# A minibinder against an abasic site processing protein

The target is an abasic site processing protein from Actinomycetes, or possibly one domain of it.

Target sequence: MCGRYANTKSGEELGRYFEADEVDDVAMPASWNIAPTQQVPIVVDRLSKTDPDEVPPSRLVTSARWSLVPRWATELTSKYPTFNARSETVSEKRTFSGALVRSRALLPADGYYEWHTVTGADGKPVKTPHYIHDPVEGELSFAGLYSWWRPPVADGQEPVPWMLTATILTRAASGPAASIHDRAPVMLPRELVDEWLDPTVEGDQALVDAMVAESEAVLERLELHPVAPLRGDGPHLIEPLAR

Starting binder sequence: NDDDDDFDGLSEEELKEFFKKLDDLFDELMEIVKNADVDSEEEFEELLQELEDLFEEKYAEIQAEFENFDEDDFGIQYLIALMKQKVRKAWESR

Structure prediction before any mutation:
């Protein structure tokens, strides 16, 4: 599972990079230690609420909780992890299948972390985090899904505001990342962003499988290096372990 | 209906037992916080780092009780995040 990543781009920088029509006025602080359930930047394309057939979709950079809550959920917290969705079966999973239809997202990242487990000198496992990044583009585009959620409203109660939530699609690792872990995020080439986000196209497993196939080229060029244990937050977290 | 539980390949019975042990661990950590002499955000953040280390140690013990547990499944990052949320709520409510 992809459970930690870095994103240091501001909402305005992401808006320019993805050619967004709007950037929400919400905090999007830089972090080198983003974990599940935290608020993270996402990029989505939305149909017009008033004239969806006449007004083209608009692109928004906003913030979402990283762990998707499906609309039918009765509680915010689940024991089942929803910060990742396996691309191989995403159309079959009740938690994700509704969002796949028209609620696709990108989660931007500078890079991500994975742990490599090896047997230590004492016979016990040693887990070493590695920072994984694209040395060519410098920015990763995780394919994801989003869902709006709020808790069920009891009779006579005021509804709470809607919460935006998101998940990252995963695939079998290939290329350099496969040397340390068997799963990787689905990372889209920049030229496929419009196709993935397009809310006028109903998403299905065939769309997901096509994006996974195209993500292979990104996986093949990744570079990685071991880092110190992820404690605190700051640029030191991506520094290679000392020589 | 589909099974959204991709968590570690445990059987239904094993998964129920695993979640019960996790709930007991969360309760233990919340009790530590309720009894801690911590009055500031800075002190609480220091306690959180200690609790994260304790959680990882205890979680490894729970994992060892299950033969089919896939330790390469990074669900632990989500469970750490849940732990931190529960512990903060316990601290704020005392």
């Amino acid at each position: 599972m992809c459970g930690r990543y870095a994103n240091t781009k501001s909402g305005e920088e992401l808006g320019r990079y993805f050619e967004a029509d709007e950037v929400d006025d919400v905090a999007m602080p830089a972090s080198w230690n983003i974990a599940p359930t935290q608020q993270v930047p996402i990029v989505v394309d939305r149909l017009s609420k008033t004239d969806p057939d006449e007004v083209p979709p608009s692109r928004l950079v906003t913030s979402a909780r990283w762990s998707l809550v499906p609309r039918w959920a009765t509680e915010l917290t689940s024991k089942y992890p929803t910060f990742n969705a396996r691309s191989e079966t995403v159309s079959e999973k009740r938690t994700f299948s509704g969002a796949l239809v028209r609620s696709r997202a990108l989660l931007p990242a500078d890079g991500y972390y994975e742990w490599h487990t090896v047997t230590g000198a004492d016979g016990k496992p040693v887990k070493t985090p590695h920072y994984i990044h694209d040395p060519v583009e410098g920015e990763l585009s995780f394919a994801g899904l989003y869902s709006w959620w709020r808790p069920p409203v009891a009779d006579g109660q005021e509804p709470v505001p809607w919460m935006l939530t998101a998940t990252i699609l995963t695939r079998a690792a290939s290329g350099p990342a496969a040397s340390i872990h068997d799963r990787a995020p689905v990372m889209l080439p920049r030229e496929l962003v419009d196709e993935w986000l397009d809310p006028t196209v109903e998403g299905d497993q065939a769309l997901v499988d096509a994006m996974v196939a195209e993500s292979e080229a990104v996986l093949e060029r990744l570079e990685l290096h071991p880092v110190a244990p992820l404690r605190g937050d700051g640029p030191h977290l991506i520094e290679p372990l000392a020589r | 209906n589909d099974d959204d539980d991709d968590f570690d390949g445990l059987s239904e019975e094993e998964l129920k037992e695993f979640f019960k042990k996790l709930d007991d661990l969360f309760d233990e950590l919340m009790e530590i916080v309720k009894n801690a002499d911590v009055d500031s955000e800075e002190e609480f953040e220091e306690l959180l780092q200690e609790l994260e280390d304790l959680f990882e140690e205890k979680y490894a013990e729970i994992q060892a009780e299950f033969e089919n547990f896939d330790e390469d499944d990074f669900g632990i990052q989500y469970l750490i995040a849940l732990m931190k949320q529960k512990v903060r709520k316990a601290w704020e409510s005392r």

All structures and binding effects here are model predictions, so experiments might show something different.

## The loop at binder position 74

Trial 1. Binder Phe74 grazes target Met1, while Tyr78, in helix 4, rests against target Pro36, Thr37, Pro81 and Phe83 and hydrogen-bonds to the Ser78 backbone. What do Phe74 to Trp and Tyr78 to Met mean for binding?

Prediction: Greatly reduced binding, with no reliable bound arrangement. Methionine lacks tyrosine's ring and hydroxyl, a plausible cost, though the bulkier Trp74 may contribute. The start remains the working design.

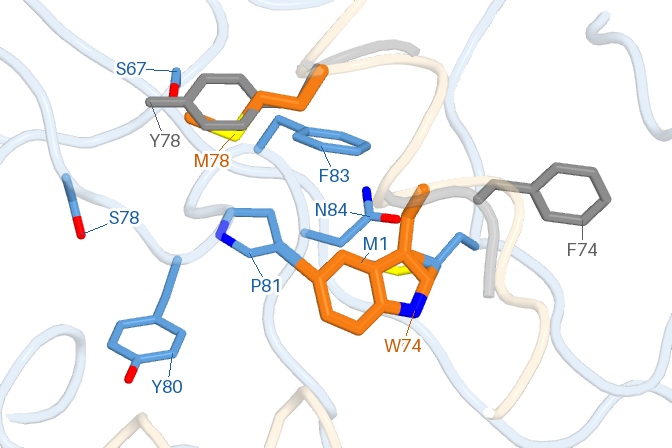
Tyr78 to Met and Phe74 to Trp, with old side chains gray, new ones orange and target residues, including Met1, Ser78 and Phe83, blue. These views use one predicted model apiece and draw its polar contacts as dashes; only those that persist from model to model count as bonds in the text.

Trial 2. Binder Leu15, in helix 2, lightly touches target Tyr80. Is Leu15 to Ala with Phe74 to Tyr better, worse or a tie?

Prediction: Worse. The binder cannot be placed reliably. Alanine may weaken packing within the binder, or position 74 may tolerate a hydroxyl poorly.

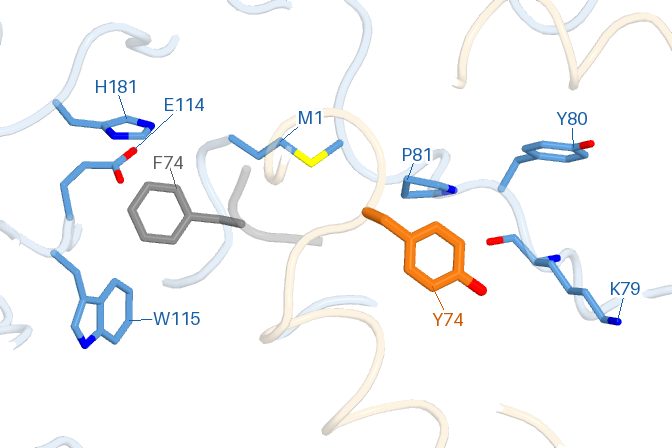
Phe74 to Tyr, overlaid on the earlier pose near target Met1, Trp115 and His181.

Trial 3. Binder Ile80, in helix 4, just reaches target Arg4. With Phe74 to Leu and Ile80 to Asn, is binding increased, decreased or unchanged?

Prediction: Sharply decreased, without a dependable pose. Asparagine is polar and a poor helix former, so it may unsettle helix 4 while the loop loses an aromatic ring.

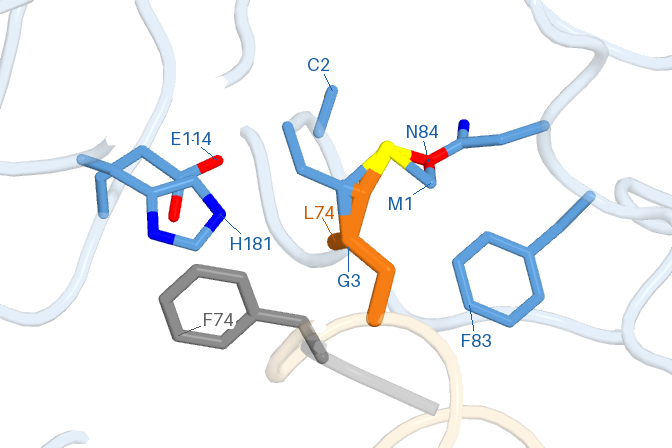
Phe74 to Leu near target Met1, Gly3 and Phe83.

Trial 4. Binder Asn1, at the chain's tip, brushes target Arg94. What does Asn1 to Asp with Phe74 to Lys do to binding?

Prediction: It severely impairs binding and leaves the pose uncertain. Both substitutions introduce charge, which could be costly if position 74 is partly buried.

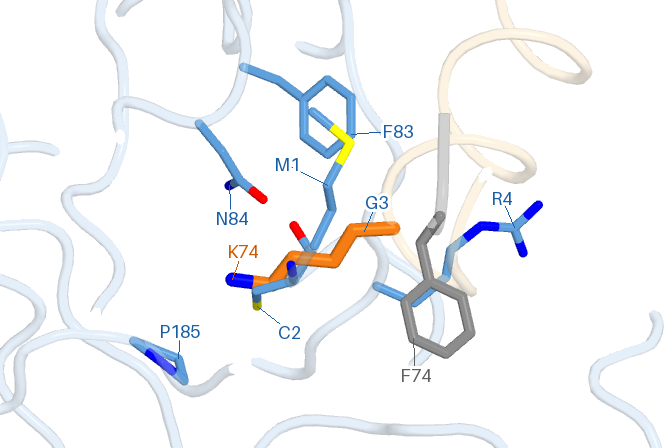
Phe74 to Lys, overlaid on the earlier pose near target Met1, Gly3 and Arg4.

Trial 5. Binder Lys86, in helix 4, has no lasting contact with the target. How does binding respond to Phe74 to Met with Lys86 to Ser?

Prediction: Reduced binding, with no settled pose. The start is still the working design. Every variant lacking Phe74 fares worse, which its faint contact with target Met1 does not explain. It may support the binder's own loop, but each variant also carries a second substitution.

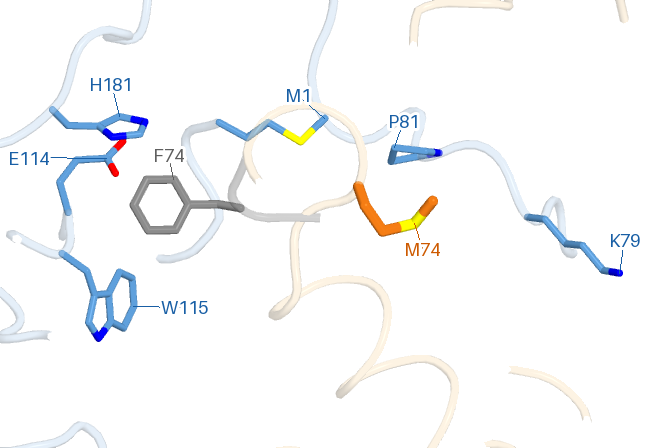
Phe74 to Met, overlaid on the earlier pose near target Met1, Trp115 and His181.

## Helix 1, helix 4 and nearby positions

Trial 6. Binder Asp3, in helix 1, skims target Lys93, and Asp8, in the following loop, makes no consistent contact. Is Asp3 to Tyr with Asp8 to Glu better, worse or a tie?

Prediction: Far better, and both enter the working design. Tyr3 nestles among target Pro70, Trp72, Ser78, Tyr80 and Thr82. Binder Asn1 gains packing and a hydrogen bond with target Tyr80, and binder Asp2 meets target Trp72. This ring-rich patch probably suits an aromatic side chain better than a small charged one. Glu8 stays off the interface, making Tyr3 the likelier cause, although neither is tested alone.

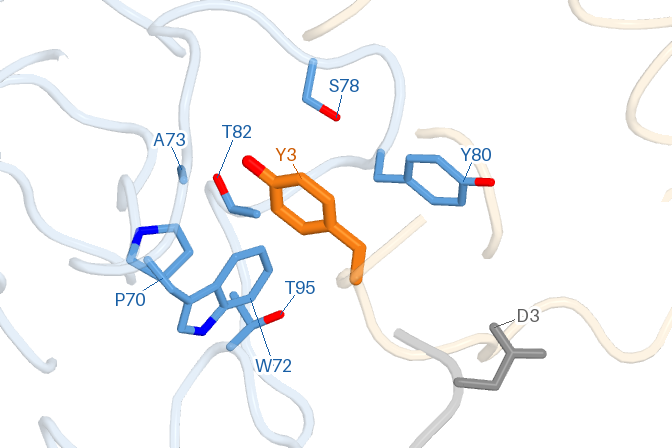
Asp3 to Tyr, with the old binder overlaid on the new pose, near target Pro70, Trp72 and Tyr80.

Trial 7. Binder loop residue Asp72 hydrogen-bonds to the target's Met1 backbone and lies against its Arg183, near the like-charged Asp182. Binder Tyr78 keeps its earlier partners and also touches target Lys79. With Asp72 to Met and Tyr78 to Trp, does binding increase, decrease or stay unchanged?

Prediction: It decreases greatly, and no trustworthy pose emerges. Any relief from charge repulsion appears outweighed. Methionine cannot replace aspartate's hydrogen bonding, and tryptophan may fit the tyrosine site poorly.

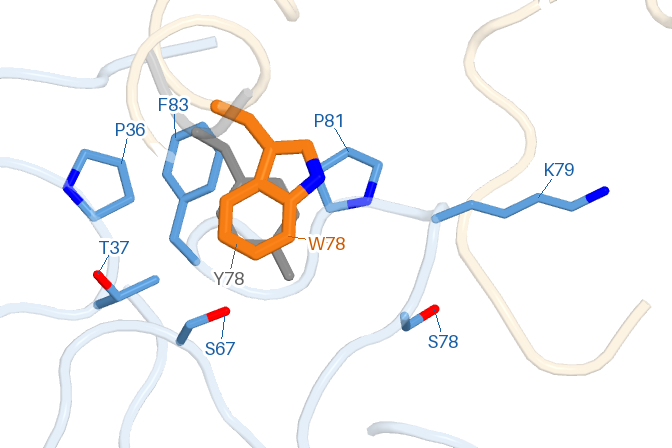
Tyr78 to Trp near target Pro36, Ser78 and Phe83.

Trial 8. In helix 1, binder Asp4 lies against target Lys93 and Arg94, hydrogen-bonding to Thr95 and the backbone of Arg94 and Thr95. Binder Asp5 grazes target Tyr80. What do Asp4 to His and Asp5 to Trp do to binding?

Prediction: They strongly impair binding, leaving the new contacts uncertain. A compact carboxylate accepts backbone hydrogen bonds well, and the larger rings may disrupt that fit.

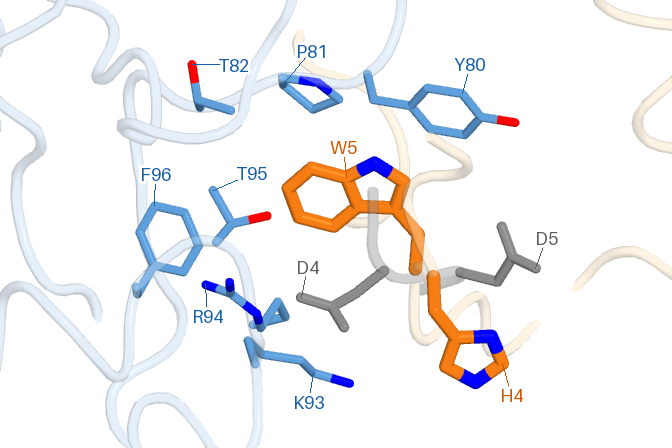
Asp4 to His and Asp5 to Trp near target Tyr80, Arg94 and Thr95.

Trial 9. Binder Phe19, in helix 2, leans on target Lys79 and Tyr80, part of the loop that binder Tyr78 also holds. What follows from Phe19 to His with Tyr78 to His?

Prediction: Much weaker binding, with no reliable placement. The smaller, more polar histidines probably cover this loop less well, and His78 may fall short of the target's Ser78 backbone.

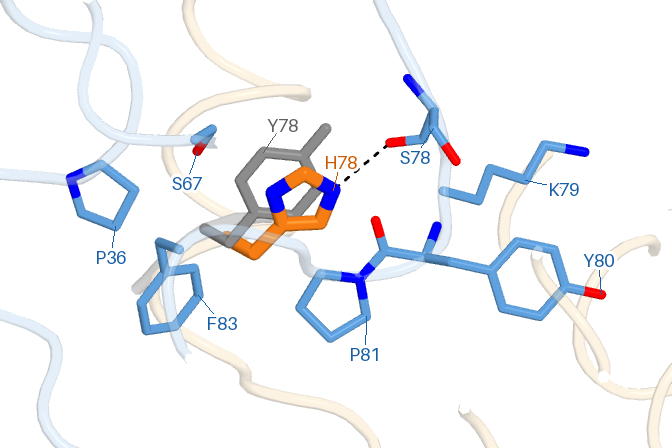
Tyr78 to His near target Ser78, Pro81 and Phe83.

Trial 10. Binder loop residue Glu71 forms a salt bridge with target Lys127. In helix 4, Gln77 fits against target Gly3, Arg4, Pro36 and Trp115 and hydrogen-bonds to Arg4. Is Glu71 to Asp with Gln77 to Lys better, worse or a tie?

Prediction: Far worse, without a convincing pose. Lysine would bring positive charge beside target Arg4, and the shorter aspartate may strain the salt bridge.

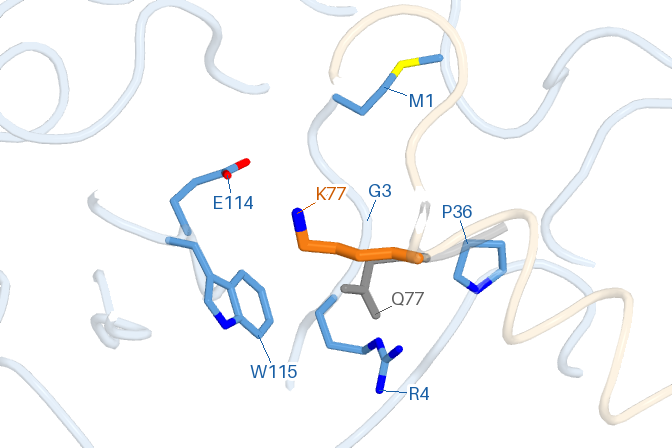
Gln77 to Lys near target Arg4, Pro36 and Trp115.

Trial 11. Binder Asp6, in helix 1, packs against target Lys93 and forms a salt bridge with it. Leu82, in helix 4, touches target Thr77. With Asp6 to Glu and Leu82 to Val, is binding increased, decreased or unchanged?

Prediction: Decreased. Glu6 still touches target Lys93 but trades the salt bridge for a hydrogen bond to Thr95. Val82 keeps its contact with target Thr77. The lost charge pairing or valine's weaker preference for helices could be responsible.

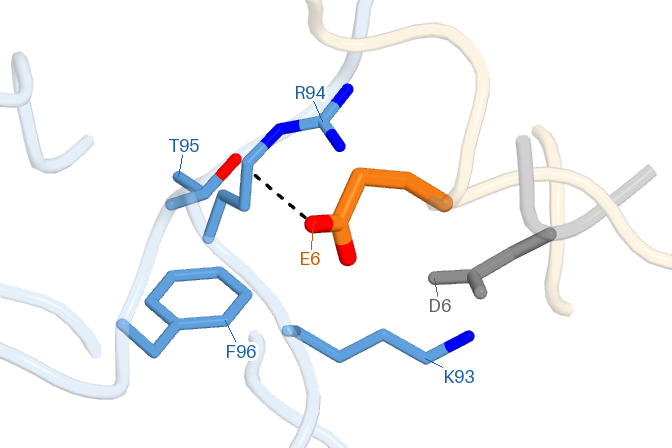
Asp6 to Glu near target Lys93, Arg94 and Thr95.

Trial 12. Binder Gln85, two helical turns beyond Tyr78, hydrogen-bonds to target Thr37, which Tyr78 also touches. What do Tyr78 to Ile and Gln85 to Tyr do to binding?

Prediction: They badly impair binding, and the pose is unresolved. Like the other replacements for Tyr78, isoleucine lacks the hydroxyl-bearing ring, though Tyr85 might also crowd target Thr37. The working design remains that of trial 6.

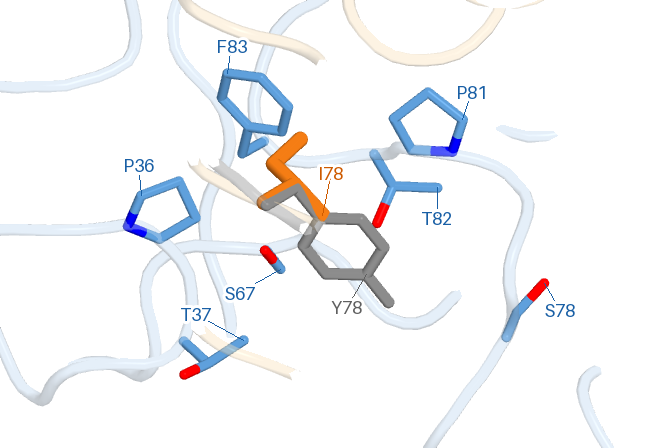
Tyr78 to Ile, overlaid on the earlier pose near target Pro36, Thr37 and Phe83.

## Target loops around Arg231, Lys93 and Lys79

Trial 13. Binder Gln49, in helix 3, rests on target Arg231, while Asp6 pairs with target Lys93. What do Asp6 to Glu and Gln49 to Tyr mean for binding?

Prediction: Enhanced binding, and both join the working design. Tyr49 lies against target Arg231 and adds a hydrogen bond to the Gly232 backbone, while Glu6 keeps only packing against target Lys93. Binder Phe7 and Leu22 gain contacts with target Pro81 and Lys79, respectively. Since Glu6 also appears in the poorer variant of trial 11, tyrosine's flat ring and longer reach are the likelier help.

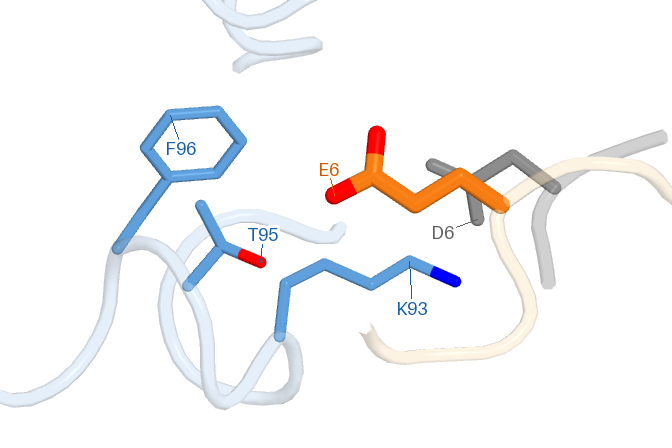
Asp6 to Glu near target Lys93, Thr95 and Phe96.

Trial 14. Binder Glu6 rests on target Lys93, and binder Leu79, in helix 4, hardly reaches target Lys79. Is Glu6 to Asp with Leu79 to Tyr better, worse or a tie?

Prediction: Better, and both are carried forward. The restored Asp6 settles against target Lys93 and Arg94, with hydrogen bonds spanning Lys93 to Thr95. Tyr79 lies on target Pro81 and hydrogen-bonds to the target's Lys79 backbone. Binder Glu52 gains a salt bridge to target Arg4, while binder Leu22 loses its contact. Either substitution could help by securing a target loop through its backbone.

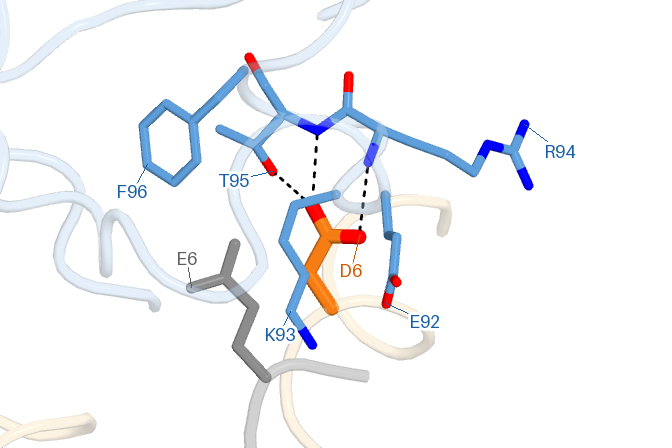
Glu6 to Asp near target Lys93, Arg94 and Thr95.

Trial 15. Binder Gln77 still hydrogen-bonds to target Arg4 beside Gly3, Pro36 and Trp115, and Tyr79 holds target Lys79 and Pro81. With Gln77 to Pro and Tyr79 to Ile, is binding increased, decreased or unchanged?

Prediction: Greatly decreased, so neither is kept. Pro77 touches only target Gly3 and Pro36, and Ile79 merely grazes target Lys79. Binder Glu52 loses its salt bridge, and Tyr3 loses target Thr82 and Thr95. The missing hydrogen bonds and packing probably matter, and proline may also distort helix 4.

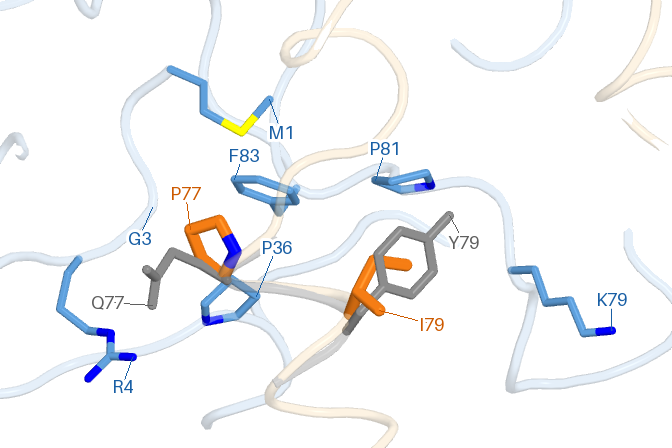
Gln77 to Pro and Tyr79 to Ile near target Arg4, Pro36, Lys79 and Pro81.

## The interface as a whole

The best design is that of trial 14, predicted to be far better than the start. It carries Asp3 to Tyr, Asp8 to Glu, Gln49 to Tyr and Leu79 to Tyr.

Final binder sequence: NDYDDDFEGLSEEELKEFFKKLDDLFDELMEIVKNADVDSEEEFEELLYELEDLFEEKYAEIQAEFENFDEDDFGIQYYIALMKQKVRKAWESR

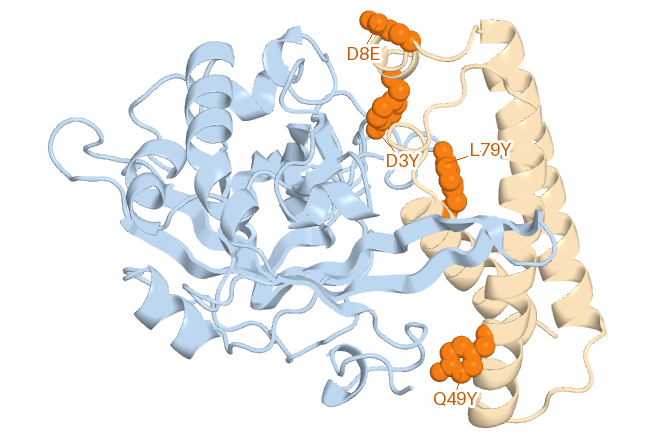
The final complex, with the target pale blue, the binder pale orange and side chains that differ from the start as orange spheres.

The predictions favor tyrosines laid against the target's loops. Binder Tyr3 fills the patch around target Pro70, Trp72 and Tyr80, while binder Tyr49, Tyr78 and Tyr79 combine packing with hydrogen bonds to the backbone of target Gly232, Ser78 and Lys79, respectively. They also favor short acidic side chains at binder positions 4 and 6, a neutral hydrogen-bonding glutamine at 77 beside target Arg4, and phenylalanines at 19 and 74.

They disfavor replacing Tyr78 or Phe74, putting lysine or proline at 77, and introducing bulky rings at 4 and 5 together. Because the substitutions come in pairs, each preference for a single position remains an inference.